# Designing a minibinder against a nuclear transport factor 2 family protein

The target is a nuclear transport factor 2 family protein from Alphaproteobacteria.

Target sequence: MTVELPGPERLAIEWQCERLVRRFALLSDAGDADGLAALFTEDGVFARPTRPDQPVRGREAIRAAFAARPRDRLTRHFCANTVIDVLGPDRARGHSYVALYTGSAGTGAQGAAAPAADPVQLVGEYRDTFALVDGQWHIAERIGSVTFSFKGASS

Starting binder: GLREAAERVKRELEAGKADLSEAHNALKMLILFFGREKPPGSEELDRRLVEILLHWNTDDYSPEILAATADVFGEAAVELERVERESR

Predicted complex (target, then binder):
């Protein structure tokens, strides 16, 4: 049942959970599989937007899944419209949009031109649950979904 | 050419020896080719190529996705051969 929390405590929880949403995006984009996995609880659950019914379960499995990423991959997760609902002193849930832009690094020898984006990109959503464990907030569950994808012009 | 690259990447994925960056580039080139040329009868293959690319875009390199990727490269090679033959 819902527990009434003082406003400052509720706002602090909202802020902490929003930071996890932002850190997921930055750590994923940095290729930091260890840091990304550490955002989750030990038994954390992550389902990619493209496979919402095939979750990766457990912090180590999540780390391993993201560690497989090739070094020349470039991603930018733009997470927005994040709303956190505080469910109690140790539980919260969140909902956010994500625009995921991807591409690959070019040669980089000259460094002048930015690499082209991949021909298909996606817009989706994440629905999250958060838990307080040993004084720190973590993602307990992050489930993605694809709202739509789009292709660039072929010319 | 592109058909030979698709056949090579298929074999390398099946052997567990594929360079994922090279496989990714080949996948993008297939998508660009079928998106530009739009050969009659290749609509289902184009849809499957895009679906596979979206999995790769979310960094899904699980065995199930790599196997599905190898399958679609094989289908792409067959379709490219058909297109080449019909354009003569």
């Amino acid at each position: 049942m819902t527990v009434e929390l003082p406003g400052p405590e509720r706002l602090a929880i909202e802020w902490q959970c929003e930071r996890l949403v932002r850190r997921f995006a930055l750590l994923s984009d940095a290729g930091d599989a260890d840091g990304l996995a550490a955002l989750f609880t030990e038994d954390g659950v992550f389902a990619r937007p493209t496979r919402p019914d095939q979750p990766v379960r457990g912090r180590e499995a999540i780390r391993a899944a993201f560690a497989a990423r090739p070094r020349d991959r470039l991603t930018r997760h733009f997470c927005a419209n994040t709303v956190i609902d505080v469910l109690g002193p140790d539980r919260a849930r969140g909902h956010s949009y994500v625009a995921l832009y991807t591409g690959s690094a070019g040669t980089g020898a000259q460094g002048a031109a930015a690499p082209a984006a991949d021909p298909v990109q996606l817009v989706g959503e994440y629905r999250d649950t958060f838990a307080l464990v040993d004084g720190q907030w973590h993602i307990a569950e992050r489930i993605g979904s694809v709202t739509f994808s789009f292709k660039g012009a072929s010319s | 050419g592109l058909r030979e690259a698709a056949e090579r990447v298929k074999r390398e994925l099946e052997a567990g020896k594929a360079d994922l960056s090279e496989a990714h580039n080949a996948l993008k080139m297939l998508i660009l080719f079928f998106g530009r040329e739009k050969p009659p009868g290749s609509e289902e293959l184009d849809r499957r190529l895009v679906e596979i690319l979206l999995h790769w875009n979310t960094d899904d390199y699980s065995p199930e996705i790599l196997a599905a990727t190898a399958d679609v490269f094989g289908e792409a090679a067959v379709e490219l051969e058909r297109v080449e033959r019909e354009s003569r």

Every structure and every change in binding described here comes from a computer model, and none is a laboratory measurement.

## The binder's loop and the target's R69 and P70

We begin with L20H+L53F+D59V, made on the starting binder, our first template. Binder L20 rests on target P70, L53 on target P119 and V120, and D59 forms a salt bridge with target R69. Predicted binding is essentially unchanged, so we keep the template. H20 only grazes P70 and V59 gives up the bridge, but V59 reaches target A68 and F53 reaches target D118. The gains may offset the losses.

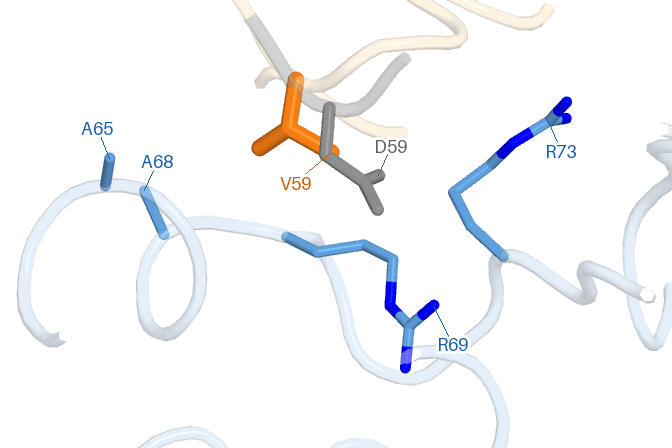
D59V near target A68, R69 and R73, with the old side chain gray, the new one orange and the target's residues blue. In every panel, a dashed line is a polar contact in that particular model; some don't hold up in repeat predictions, and the text doesn't count them.

L20N+D59V again replaces the binder's leucine on target P70 and its aspartate beside target R69. This variant is predicted to bind much more weakly. N20 still touches P70, but the bridges from binder 59 to R69 and from binder D60 to target R48 are gone. Both variants so far carry D59V, so the difference presumably lies in asparagine at 20 or the absence of F53.

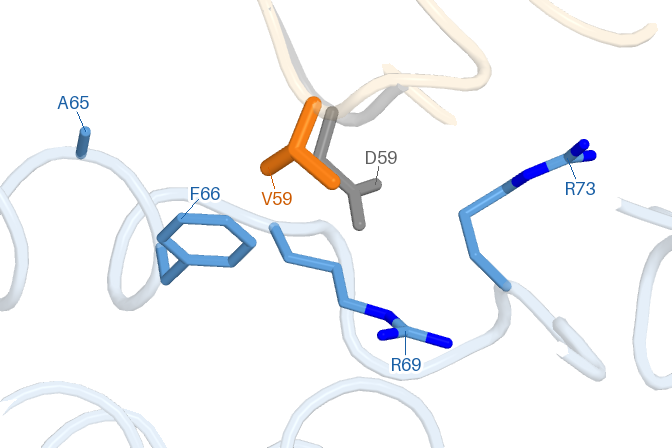
D59V beside target F66, R69 and R73.

L20Q+V50M+D59L changes those same positions, plus binder V50, which lies against target V120. Predicted binding is weaker. Q20 and M50 keep their partners, and L59 touches target R69 and T75, while binder K28 loses its hydrogen bond to target S104. Leucine cannot pair with arginine's charge, which may be part of the cost.

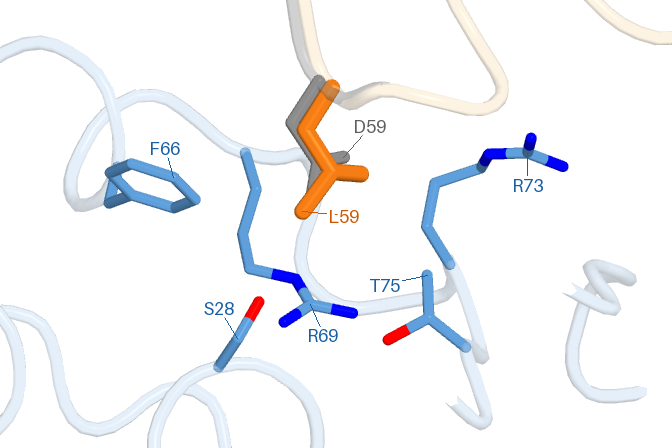
D59L with target R69, R73 and T75.

## Helix 3 and the target's strands

Now take D46E+N57L+T69V. Binder D46 pairs with target K151, N57 hydrogen-bonds to target T102 and the V120 backbone, and binder T69 has no stable contact. By the model, the variant is about as likely to bind, and the template stays. E46 hardly meets K151, while L57 nestles among target T102, D118, Q121 and L122. That packing may make up for the lost polar bonds.

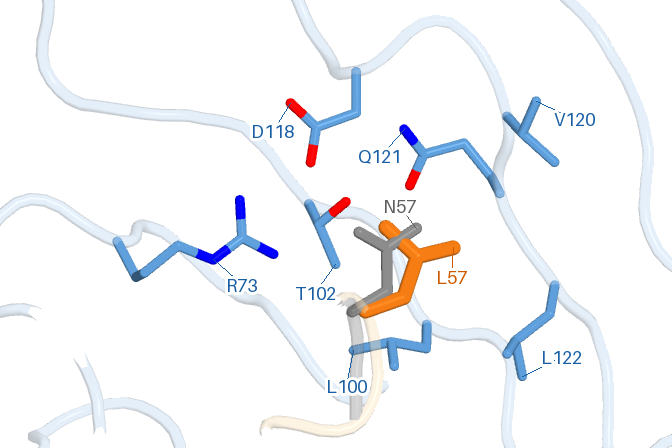
N57L among target T102, D118, V120, Q121 and L122.

In L54K+Y61H, the outgoing binder leucine sits against target V120, L122 and S149, and the tyrosine against target A68, R69 and P70. The variant is far less likely to bind, by the model, which cannot place it reliably. We have no new contacts to read. A charge on that largely nonpolar patch is a plausible cause, though the tyrosine's loss could matter too.

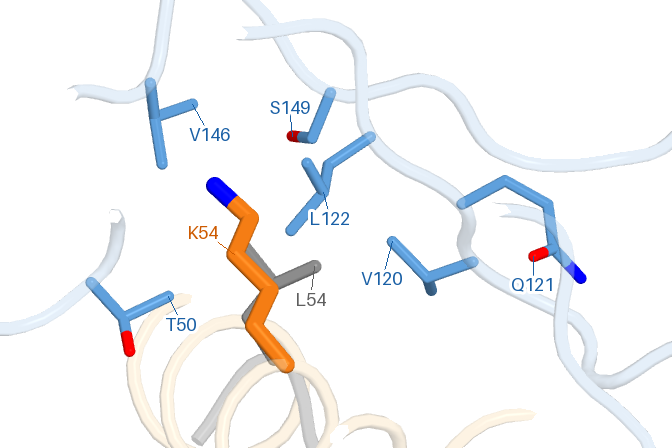
L54K near target V120, L122 and S149, with the variant laid onto the earlier design's pose.

Next is L32D+V50D+T58V. Binder L32 touches target P119, V50 touches target V120, and T58 lies along target R48 and P49, hydrogen-bonding to target T50. Predicted binding is stronger, and all three substitutions enter the template. D32 has no lasting contact, but D50 stays on V120 and adds a salt bridge to target K151. V58 keeps the backbone hydrogen bond to R48 and lies against T50. The new charge pair is an attractive explanation, although nothing isolates it.

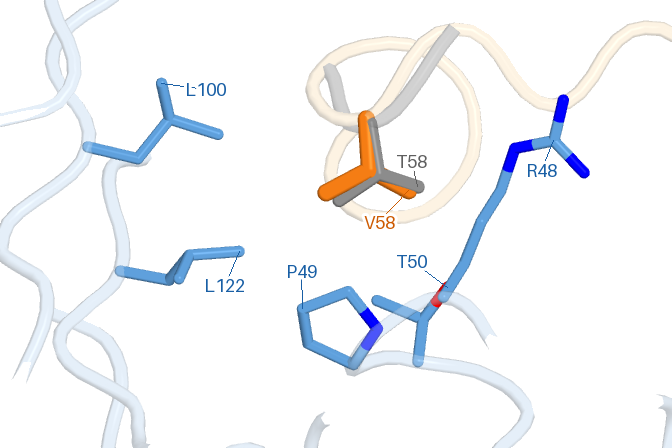
T58V against target R48, P49 and T50.

Consider G35T+L53F+H55L. Binder G35 has no stable partner, L53 covers target P119 and V120, and H55 touches target T50 and R51, with a hydrogen bond to T50. The variant is predicted to bind more weakly. T35 gains a hydrogen bond to target K151 and F53 again reaches D118, but L55 cannot hydrogen-bond to T50. Since F53 also appears in a variant with unchanged predicted binding, the histidine's loss is a reasonable suspect.

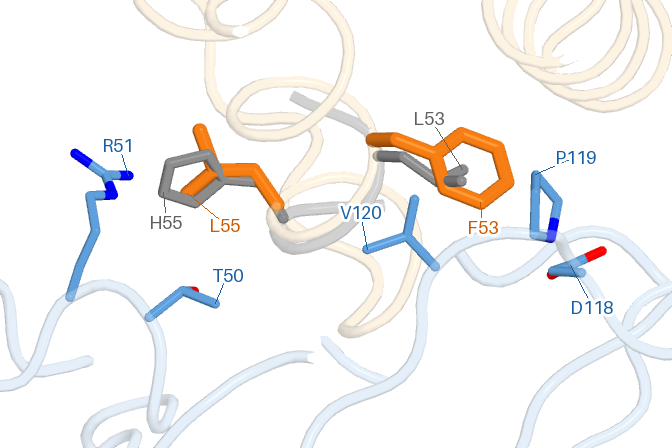
L53F and H55L facing target T50, R51, D118, P119 and V120.

S21R+H24N+L54I replaces a binder serine hydrogen-bonded to target D72, a histidine against target R73, and the leucine on target V120, L122 and S149. Predicted binding becomes much weaker. R21 touches D72 without that hydrogen bond, N24 bonds to target S104 instead of meeting R73, and I54 no longer reaches L122. Isoleucine branches closer to the backbone, so shape may count at 54, though the other substitutions also cost contacts.

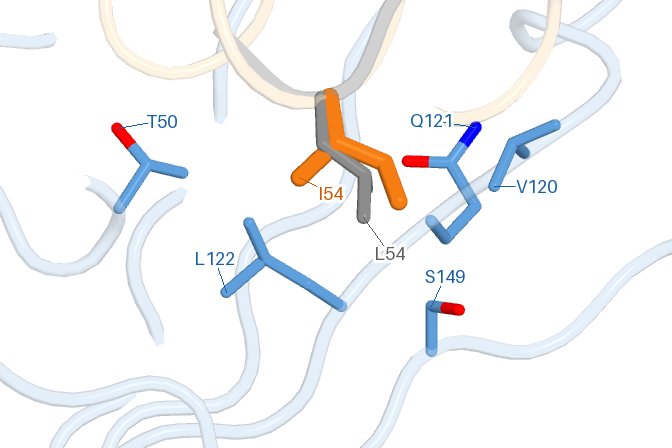
L54I beside target V120, L122 and S149.

## The target's arginines and their neighbors

With R36Y+D59R, we change binder R36, which has no steady partner, and D59, which pairs with target R69. By the model, binding is far less likely, and no trustworthy complex emerges. The charge reversal would put an arginine near target R69 and R73, so repulsion is a natural inference.

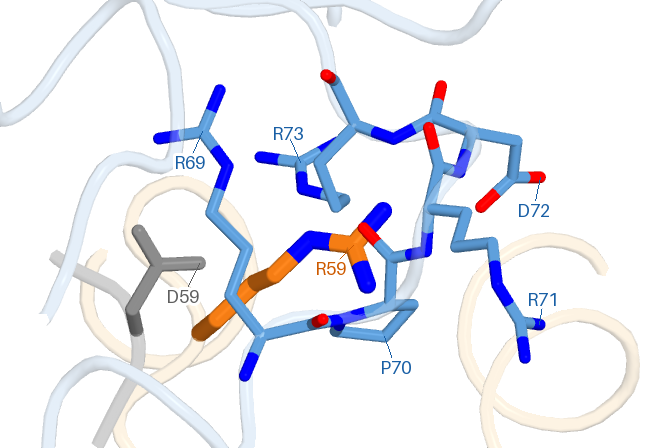
D59R near target R69, D72 and R73, with the variant laid onto the earlier design's pose.

R36T+D60S alters the same noncontacting binder arginine, together with D60, which leans on target R48 and bridges to target R51. Predicted binding is again much weaker, with the binder's placement uncertain. Serine has no charge to offer those arginines. However, both of these variants also remove R36, so we cannot rule out an indirect role for it.

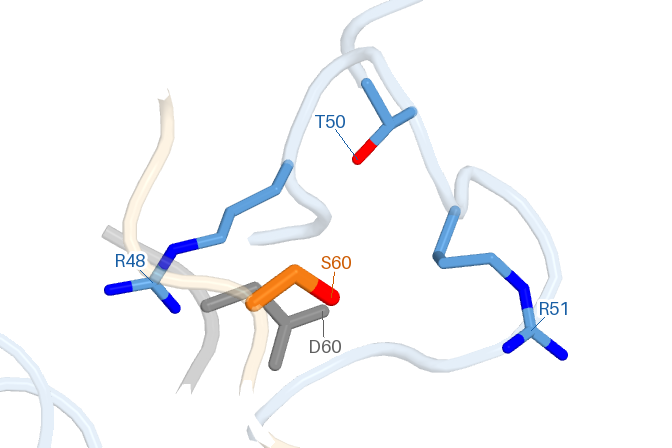
D60S with target R48, T50 and R51.

Then comes I31L+H55E+N57Y. Binder I31 touches target P119, H55 meets target T50 and R51, and N57 bonds to target T102 and the V120 backbone. This variant is predicted to bind far more weakly. E55 keeps the hydrogen bond to T50, but L31 leaves P119, and Y57 gives up the asparagine's bonds, lying against target D118 and V120 with its backbone bonded to R73. Binder K28 loses packing and D46 loses its bridge to target K151, suggesting that the bulky ring may disturb the wider fit.

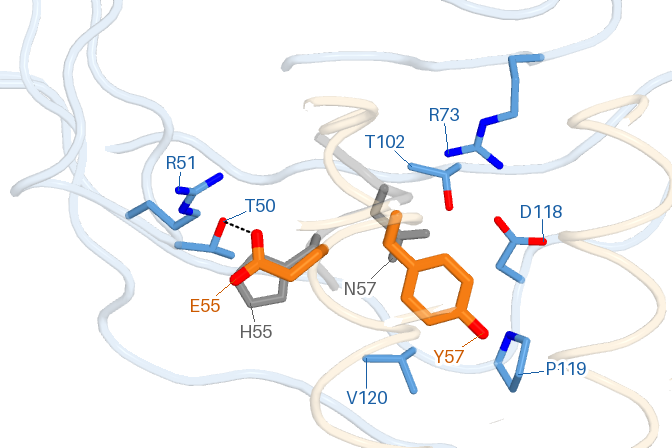
N57Y and H55E with target T50, R51, R73, T102, D118 and V120.

L20V+L54E+D59P replaces the binder residues facing target P70, the V120 and L122 patch, and R69, respectively. The variant is much less likely to bind, by the model, and has no dependable position on the target. Glutamate brings charge to a greasy patch, while proline removes an acid and constrains the loop. Either could be responsible.

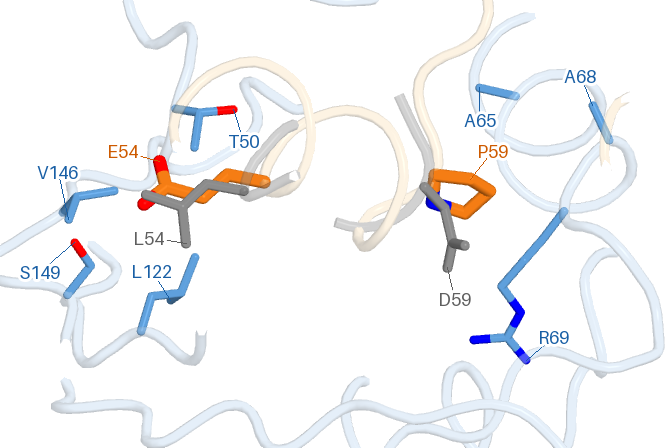
D59P and L54E with target A68, R69, L122 and S149.

## Around the target's V120, T102 and P70

We turn to L20K+L53H+E79F. Binder L20 lies on target P70, L53 on target P119 and V120, and E79 has no stable contact. The variant is predicted to bind more tightly and becomes the template. K20 still touches P70, H53 trades P119 for target D118 while keeping V120, and F79 remains without a partner. Histidine may suit this boundary between acidic and nonpolar surface, but the contacts do not clearly explain the gain.

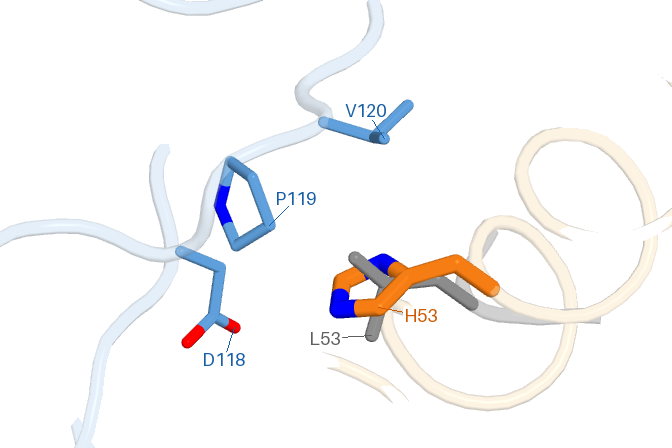
L53H beside target D118, P119 and V120.

In N57H+D60E+E64P, the binder's asparagine starts out bonded to target T102 and V120, its aspartate is paired with target R51, and its glutamate just brushes R51. Predicted binding is far weaker. Yet H57 keeps those bonds and adds contacts with target L100, Q121 and L122, and E60 bridges to both R48 and R51. Proline may distort the start of helix 4, and binder D46 loses its bridge to target K151, but the cause is unclear. A richer set of contacts need not mean a better prediction.

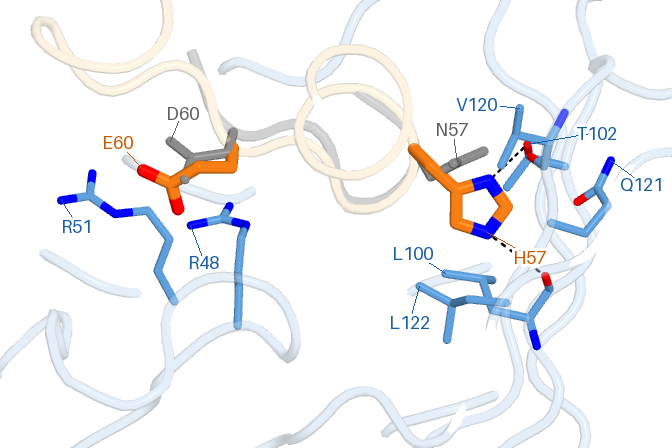
N57H and D60E with target R48, R51, L100, T102 and V120.

D50K+N57V+D59N changes three polar binder residues: D50 pairs with target K151, N57 bonds to target T102 and V120, and D59 now bridges to target R69 and R73. The model makes this variant far less likely to bind. K50 puts like charges together at K151, V57 merely touches T102, and N59 forms no salt bridge. Binder D46 also loses K151. Poorer charge matching probably contributes.

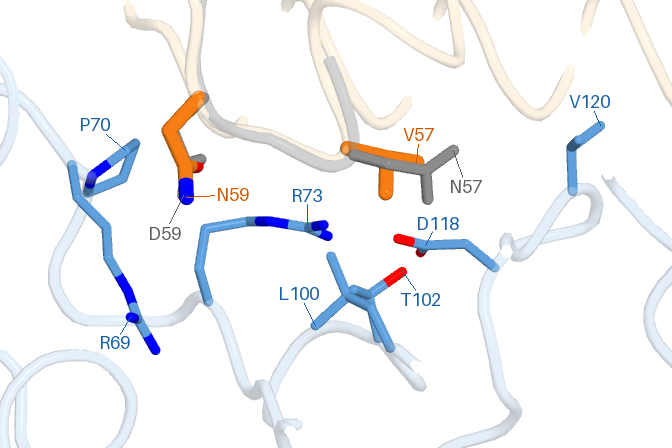
N57V and D59N with target R69, R73, T102 and V120.

A5I+K20L changes binder A5, which has no target partner, and K20, which rests on target P70. Predicted binding is stronger, and we carry both substitutions forward. The restored leucine lies on P70, I5 makes no stable contact, and binder E64 gains a salt bridge to target R51. Leucine plausibly suits the proline ring better, implying that the earlier gain came from lysine's companions, though I5 could also act through the binder's fold.

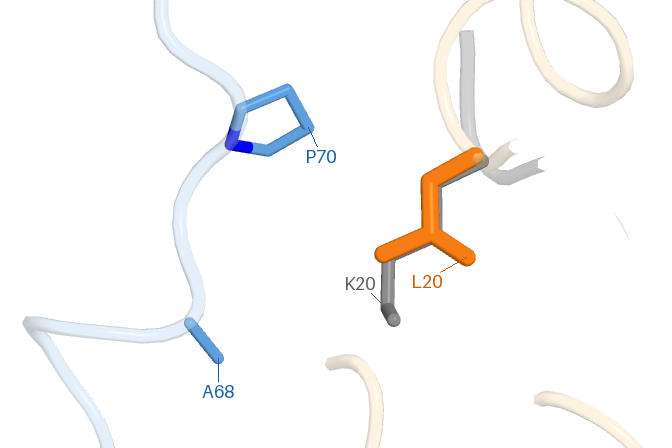
K20L beside target A68 and P70.

In V58L+D60S+S62K, the outgoing binder valine lies along target R48, P49 and T50, while the aspartate and serine both engage target R51. The variant is predicted to bind much more weakly, and the model finds no convincing arrangement. Removing an acid and adding a lysine near R51 probably spoils the charge match, and leucine may crowd the valine's site.

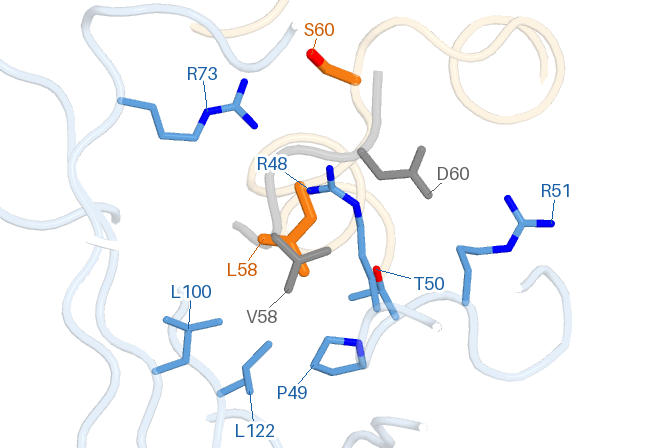
V58L and D60S with target R48, P49, T50 and R51.

## What this target wants

The best design overall is the template produced by A5I+K20L. Relative to the start it carries A5I+L32D+V50D+L53H+T58V+E79F, and it is predicted to bind far more tightly, with a confidently modelled interface.

Final binder: GLREIAERVKRELEAGKADLSEAHNALKMLIDFFGREKPPGSEELDRRLDEIHLHWNVDDYSPEILAATADVFGEAAVFLERVERESR

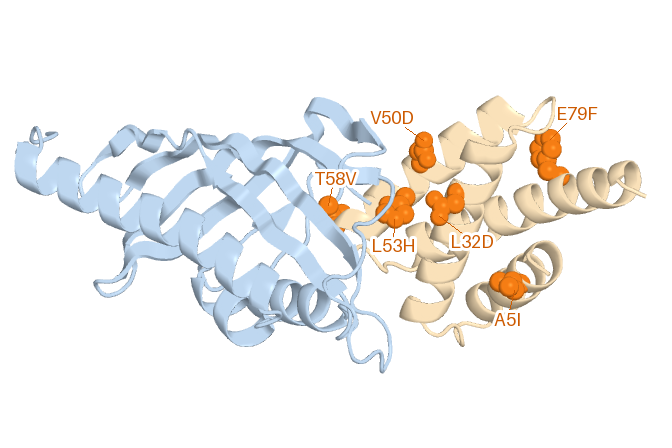
The whole final complex, with the target pale blue, the binder pale orange and the side chains that differ from the start as orange spheres.

The predictions favor acids facing the target's basic residues: binder D46 and D50 at K151, D59 at R69 and R73, and D60 and E64 at R51. Binder K28 supplies the opposite pairing with target D118.

They also favor well-fitted nonpolar side chains: binder L54 on target V120, L122 and S149, V58 along R48 to T50, I31 on P119, and L20 and Y61 at P70. Among the polar binder residues, the favored design has H53 beside target D118, H55 bonded to T50, and N57 bonded to T102 and the V120 backbone. Leucine appears tolerable at 57.

The predictions argue against positive charges at binder 50, 59 or 62, against replacing L54, H55 or D60, and against large rings at 57. Because the substitutions always come in groups, these preferences remain inferences about individual positions.